Designing a minibinder against a DUF1820 family protein

A loop tryptophan stands out at this site on the target, a DUF1820 family protein from Pseudomonadota. Other aromatic rings, a leucine and an arginine share the surface, which an 85-residue minibinder meets with its strands and loops.

Target sequence: MPTKDKTFRVVFHSRGKIYELYAHHVTQADLWGFVEVGELIFGERTAVLVDPGEERLKSEFSGVKYTYVPLHTIIRIDEVEKVGTNKITSASDKGGNVTPFPTPMYPPAK

Starting binder: SRRRRQLLVAIFRPNGSQIGAAAFEDRYASVQYRDPNGTPKAEAFEASSEEAFLARLAAILRDAGIRADLLVVDPSGRRRRLSVR

All structures and binding effects here, however plausible, are computed rather than measured. Mutations are made in the binder, always on the template, meaning the best design so far.

1. Q: E25 grazes target R15, and Q32 rests on target H72. Is the E25N/Q32L variant predicted to be a poorer binder than the template? A: Yes, a poorer binder. No reliable pose emerges, so contacts cannot explain the decline.

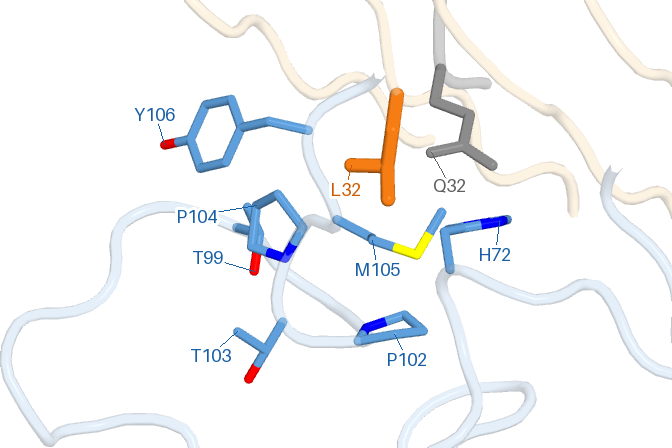
Q32L, old side chain gray and new orange, with target residues including H72, P104 and Y106 in blue. In every panel, a dashed line is a polar contact in that particular model; the discussion ignores those that don't recur across predictions.

2. Q: A22 brushes target F34, while S30 hydrogen-bonds to target H72 and contacts F101. Is A22G/S30F expected to be worse at binding? A: Yes, it is worse. Its placement is uncertain. Glycine may loosen the strand, but neither mutation is tested alone.

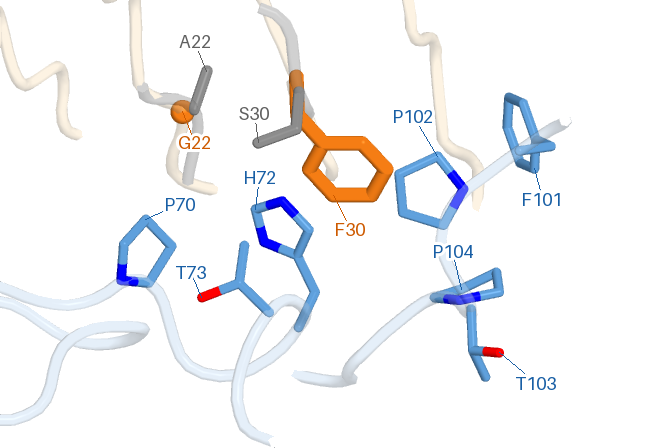
S30F and A22G, with target P70, H72 and F101.

3. Q: Q18 lies against target W32 and hydrogen-bonds to its backbone, while Y33 has no lasting contact. Is Q18F/Y33R predicted to harm binding? A: Yes, it is likely harmful. The pose is unresolved, though phenylalanine's side chain cannot replace that hydrogen bond, which may matter.

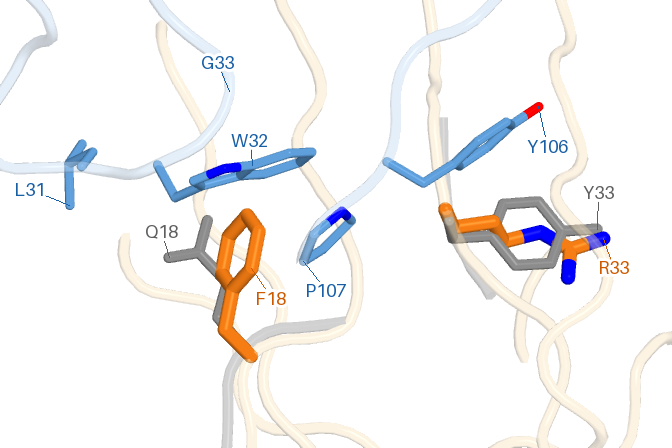
Q18F/Y33R laid onto the template's pose, with target W32, Y106 and P107.

4. Q: A23 skims target F34 and P70, and E46 has no consistent partner. Does A23D/E46R reduce predicted binding? A: No, it increases it, and this becomes the template. The binder shifts, setting D23 against target P70, R46 against target P107 and A109, and Y28 and A44 against target Y106. Binder R4 gains a hydrogen bond to target T67. These additions probably help, though either mutation could be responsible.

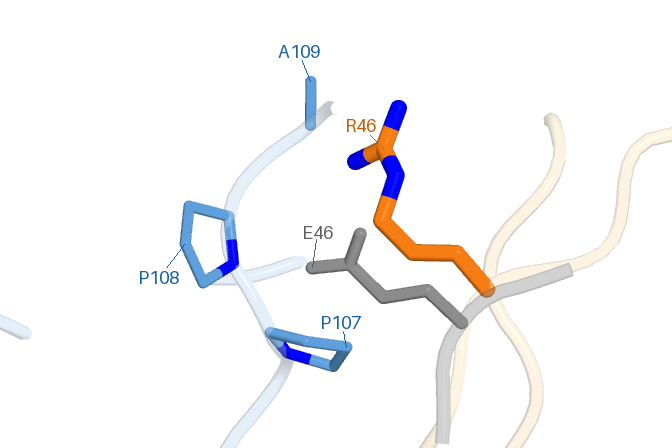
E46R, with target P107, P108 and A109.

5. Q: D23, in strand 2, leans on target P70. Is D23P modelled as a poorer binder? A: Yes, a far poorer one, with no dependable pose. Proline lacks a backbone amide hydrogen and probably disrupts the strand.

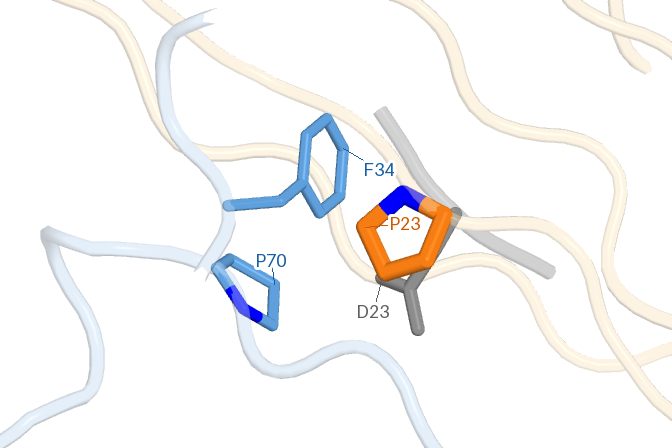
D23P, with target F34 and P70.

6. Q: D23 contacts target P70, and A44 meets target P104 and Y106. Is D23A/A44S computed to be worse at binding? A: Yes, it is worse. In a shifted pose, A23 only grazes target P70, and S44 target N97. Binder Y28 and R46 lose their hold on target Y106, P107 and A109, which may explain the decline.

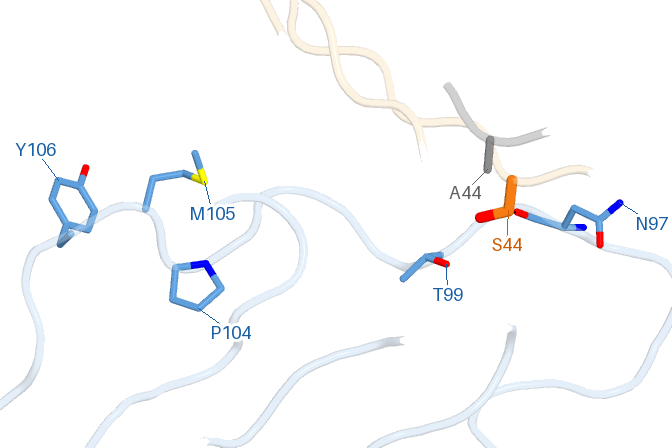
A44S, with target N97, P104 and Y106.

7. Q: A29 lightly touches target Y106, and A44 nestles against target P104 and Y106. Is A29H/A44L expected to harm binding? A: Yes, severely. The binder cannot be placed reliably. Larger side chains may crowd this target loop.

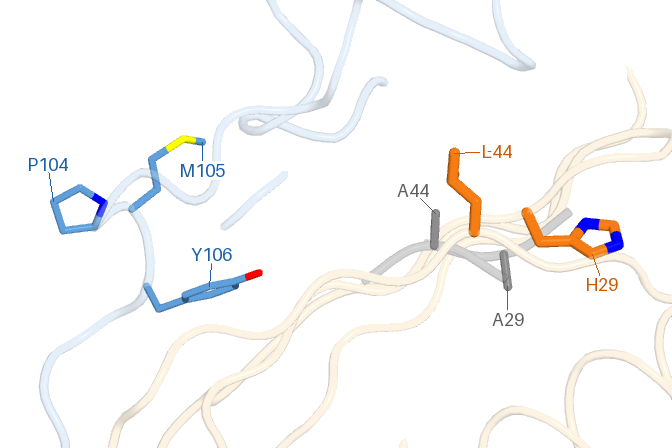
A44L and A29H, with target P104, M105 and Y106.

8. Q: A22 just reaches target F34, and Y28 lies against target R15 and Y106. Does A22S/Y28N reduce modelled binding? A: Yes, it reduces it. Asparagine may be too short to replace tyrosine, but without a trustworthy pose the cause stays open.

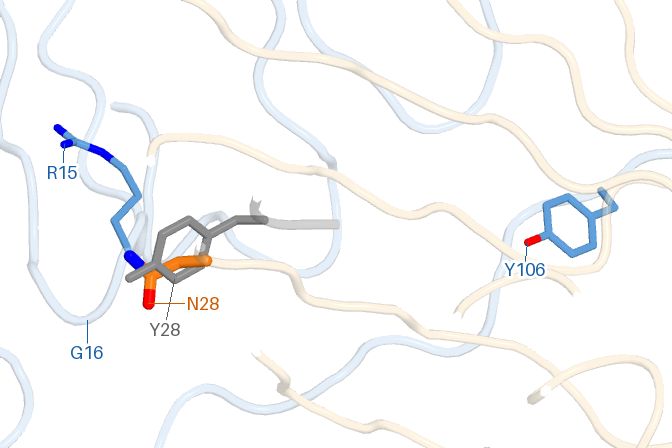
Y28N, with target R15, G16 and Y106.

9. Q: L8 sits against target F34 and Y68, and R46 against target P107 and A109. Is L8M/R46E predicted to be a poorer binder? A: Yes, a poorer binder. M8 keeps both aromatic partners, but E46 has no stable contact and Y28 leaves target Y106. Those losses may be the cause, although methionine could contribute.

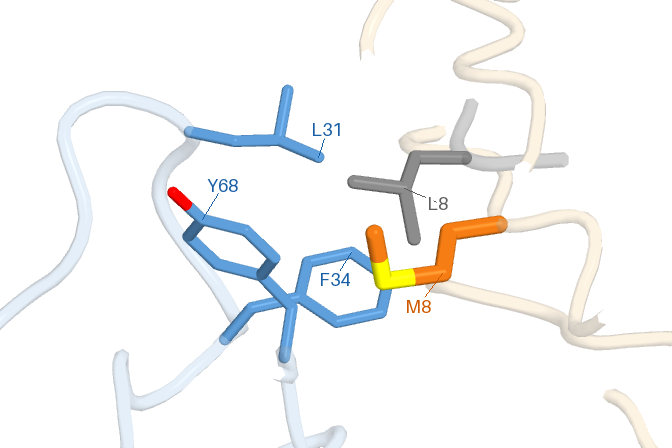
L8M, with target L31, F34 and Y68.

10. Q: R2, in a loop, has no regular partner, while L8 contacts target F34 and Y68. Is R2E/L8V expected to be worse at binding? A: Yes, it is worse. No clear pose results. The shorter valine might not reach both rings, but R2E could also matter.

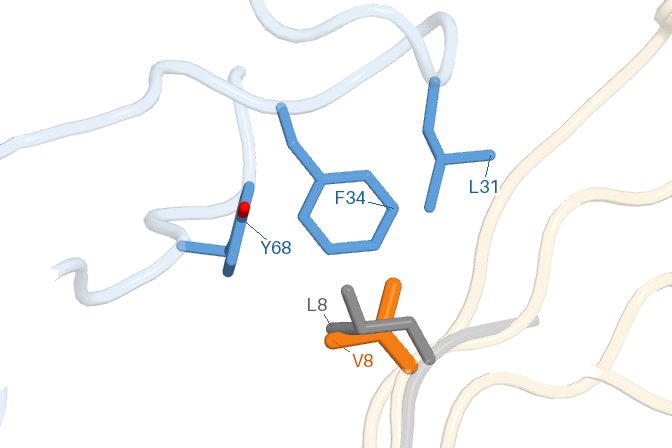
L8V, with target L31, F34 and Y68.

11. Q: L8 projects from strand 1 onto target F34 and Y68. Is L8Y predicted to harm binding? A: Yes, it is likely very harmful. The pose is uncertain, but this single mutation suggests that the greasy patch poorly accommodates a large ring with a polar tip.

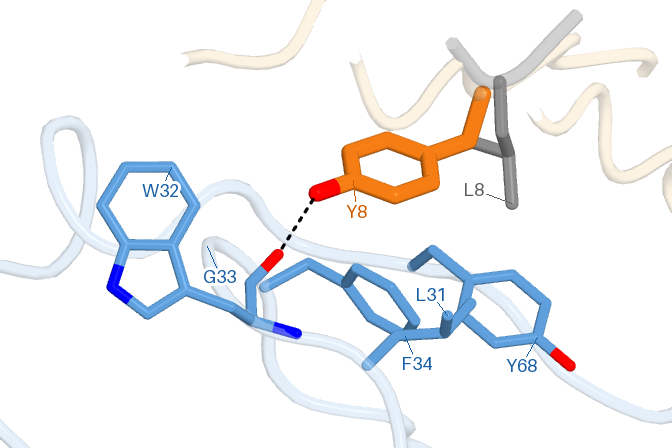
L8Y, with target W32, F34 and Y68.

12. Q: Q18 hydrogen-bonds to the backbone of target W32, and Q32 to target H72 and the G33 backbone. Does Q18L/Q32L reduce computed binding? A: Yes, it reduces it. No convincing pose is found. Leucine side chains cannot make these bonds, a plausible cost.

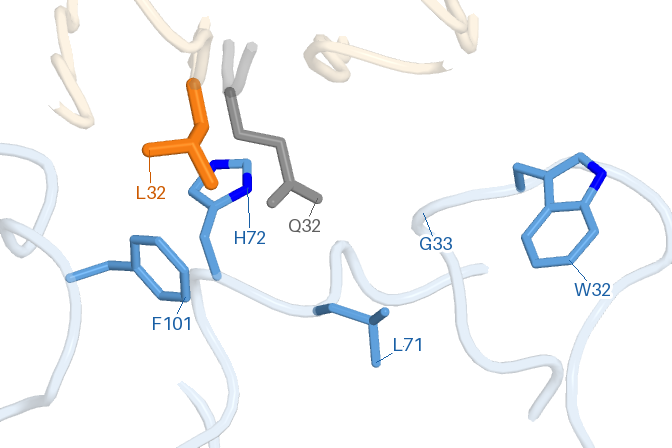
Q32L, with target W32, G33 and H72.

13. Q: S30, in strand 3, touches and hydrogen-bonds to target H72. Is S30W modelled as a poorer binder? A: No, it is a better binder and becomes the template. W30 rests on target H72 in a shifted pose. D23 now hydrogen-bonds to that histidine, A21 meets target W32, and E25 meets target R15. Binder R4, Y28 and Q32 give up packing with target V64, Y106 and H72, respectively. The broad indole and new contacts apparently outweigh the losses.

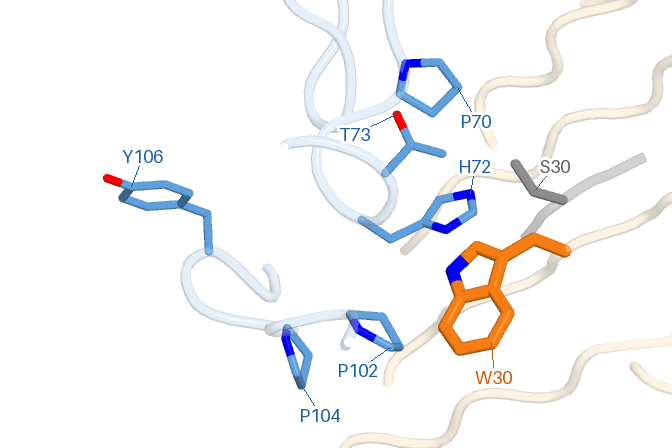
S30W, with target P70, H72 and Y106.

14. Q: A10 contacts target L31, and Y28 leans on target R15. Is A10G/Y28R predicted to be worse at binding? A: No, it is far better, and both mutations carry forward. G10 only brushes target L31, and R28 target R15 and G16. However, F12 now reaches target L31, D23 meets target F34, and R4 hydrogen-bonds to the backbone of target Y68. The benefit may be indirect, through better seating, and cannot be assigned to either mutation.

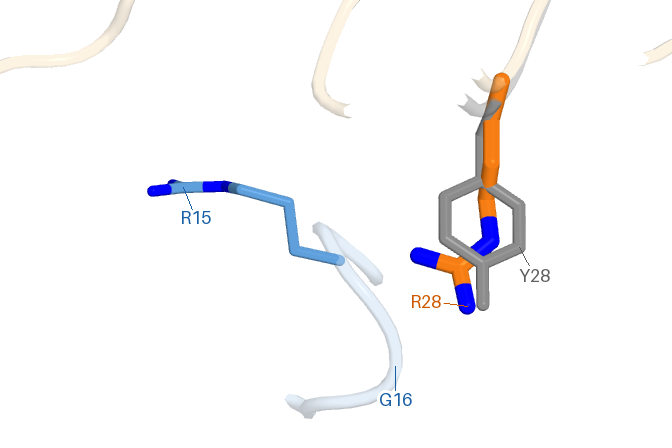
Y28R, with target R15 and G16.

15. Q: D23 lies against target F34 and P70 and hydrogen-bonds to target H72. Is D23Y expected to harm binding? A: Yes, greatly. Y23 keeps the packing but loses the histidine bond. R28 settles against target R15, while R4 loses its bond to target Y68. Packing seemingly cannot compensate for these polar links.

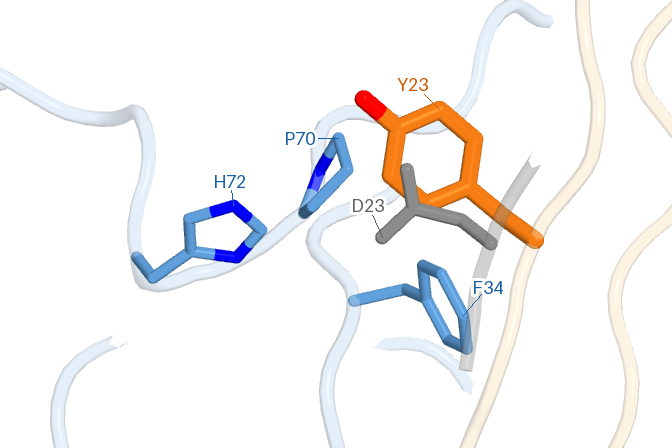
D23Y, with target F34, P70 and H72.

16. Q: L71, in strand 5, rests on target L31. Does L71N reduce predicted binding? A: Yes, it reduces it. N71 keeps the contact, but a polar amide is probably a poorer match for the target's leucine.

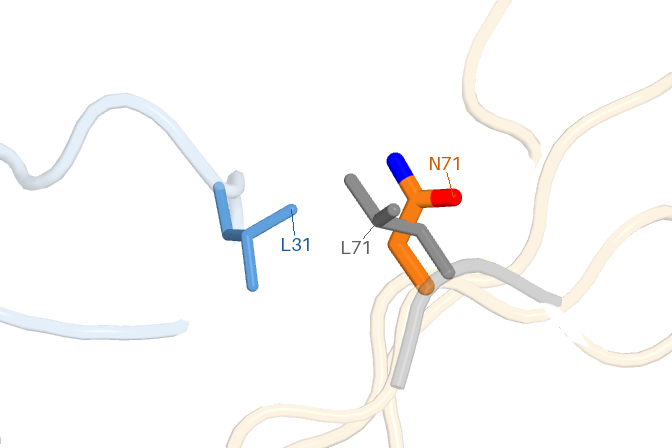
L71N, with target L31.

The best overall is design 14, which carries A10G/A23D/Y28R/S30W/E46R and is predicted to bind far better than the start.

Final binder: SRRRRQLLVGIFRPNGSQIGAADFEDRRAWVQYRDPNGTPKAEAFRASSEEAFLARLAAILRDAGIRADLLVVDPSGRRRRLSVR

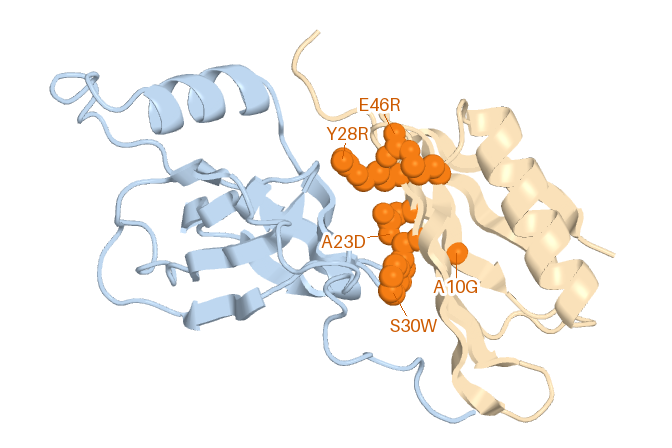
The final complex, target pale blue and binder pale orange, with side chains that differ from the start as orange spheres.

The predictions favor hydrophobic cover for the target's nonpolar side chains: binder L8 on target F34 and Y68, A21 on target W32 and F34, and F12 and L71 on target L31. At target H72, they favor a tryptophan at binder position 30 for packing and an aspartate at 23 for hydrogen bonding. G10 and R28 are favored as a pair, while R46 has no established benefit of its own.

Polar side chains complete the modelled interface. Binder R4 and Q6 bond to the backbone of target Y68, and Q18 to that of target W32, while E25 and R79 form salt bridges with target R15 and D30.

The predictions argue against tyrosine at binder position 8, proline or tyrosine at 23, and asparagine at 71. With less certainty, because the mutations come in pairs, they also disfavor hydrophobic replacements for Q18 and Q32 and larger side chains in place of A44.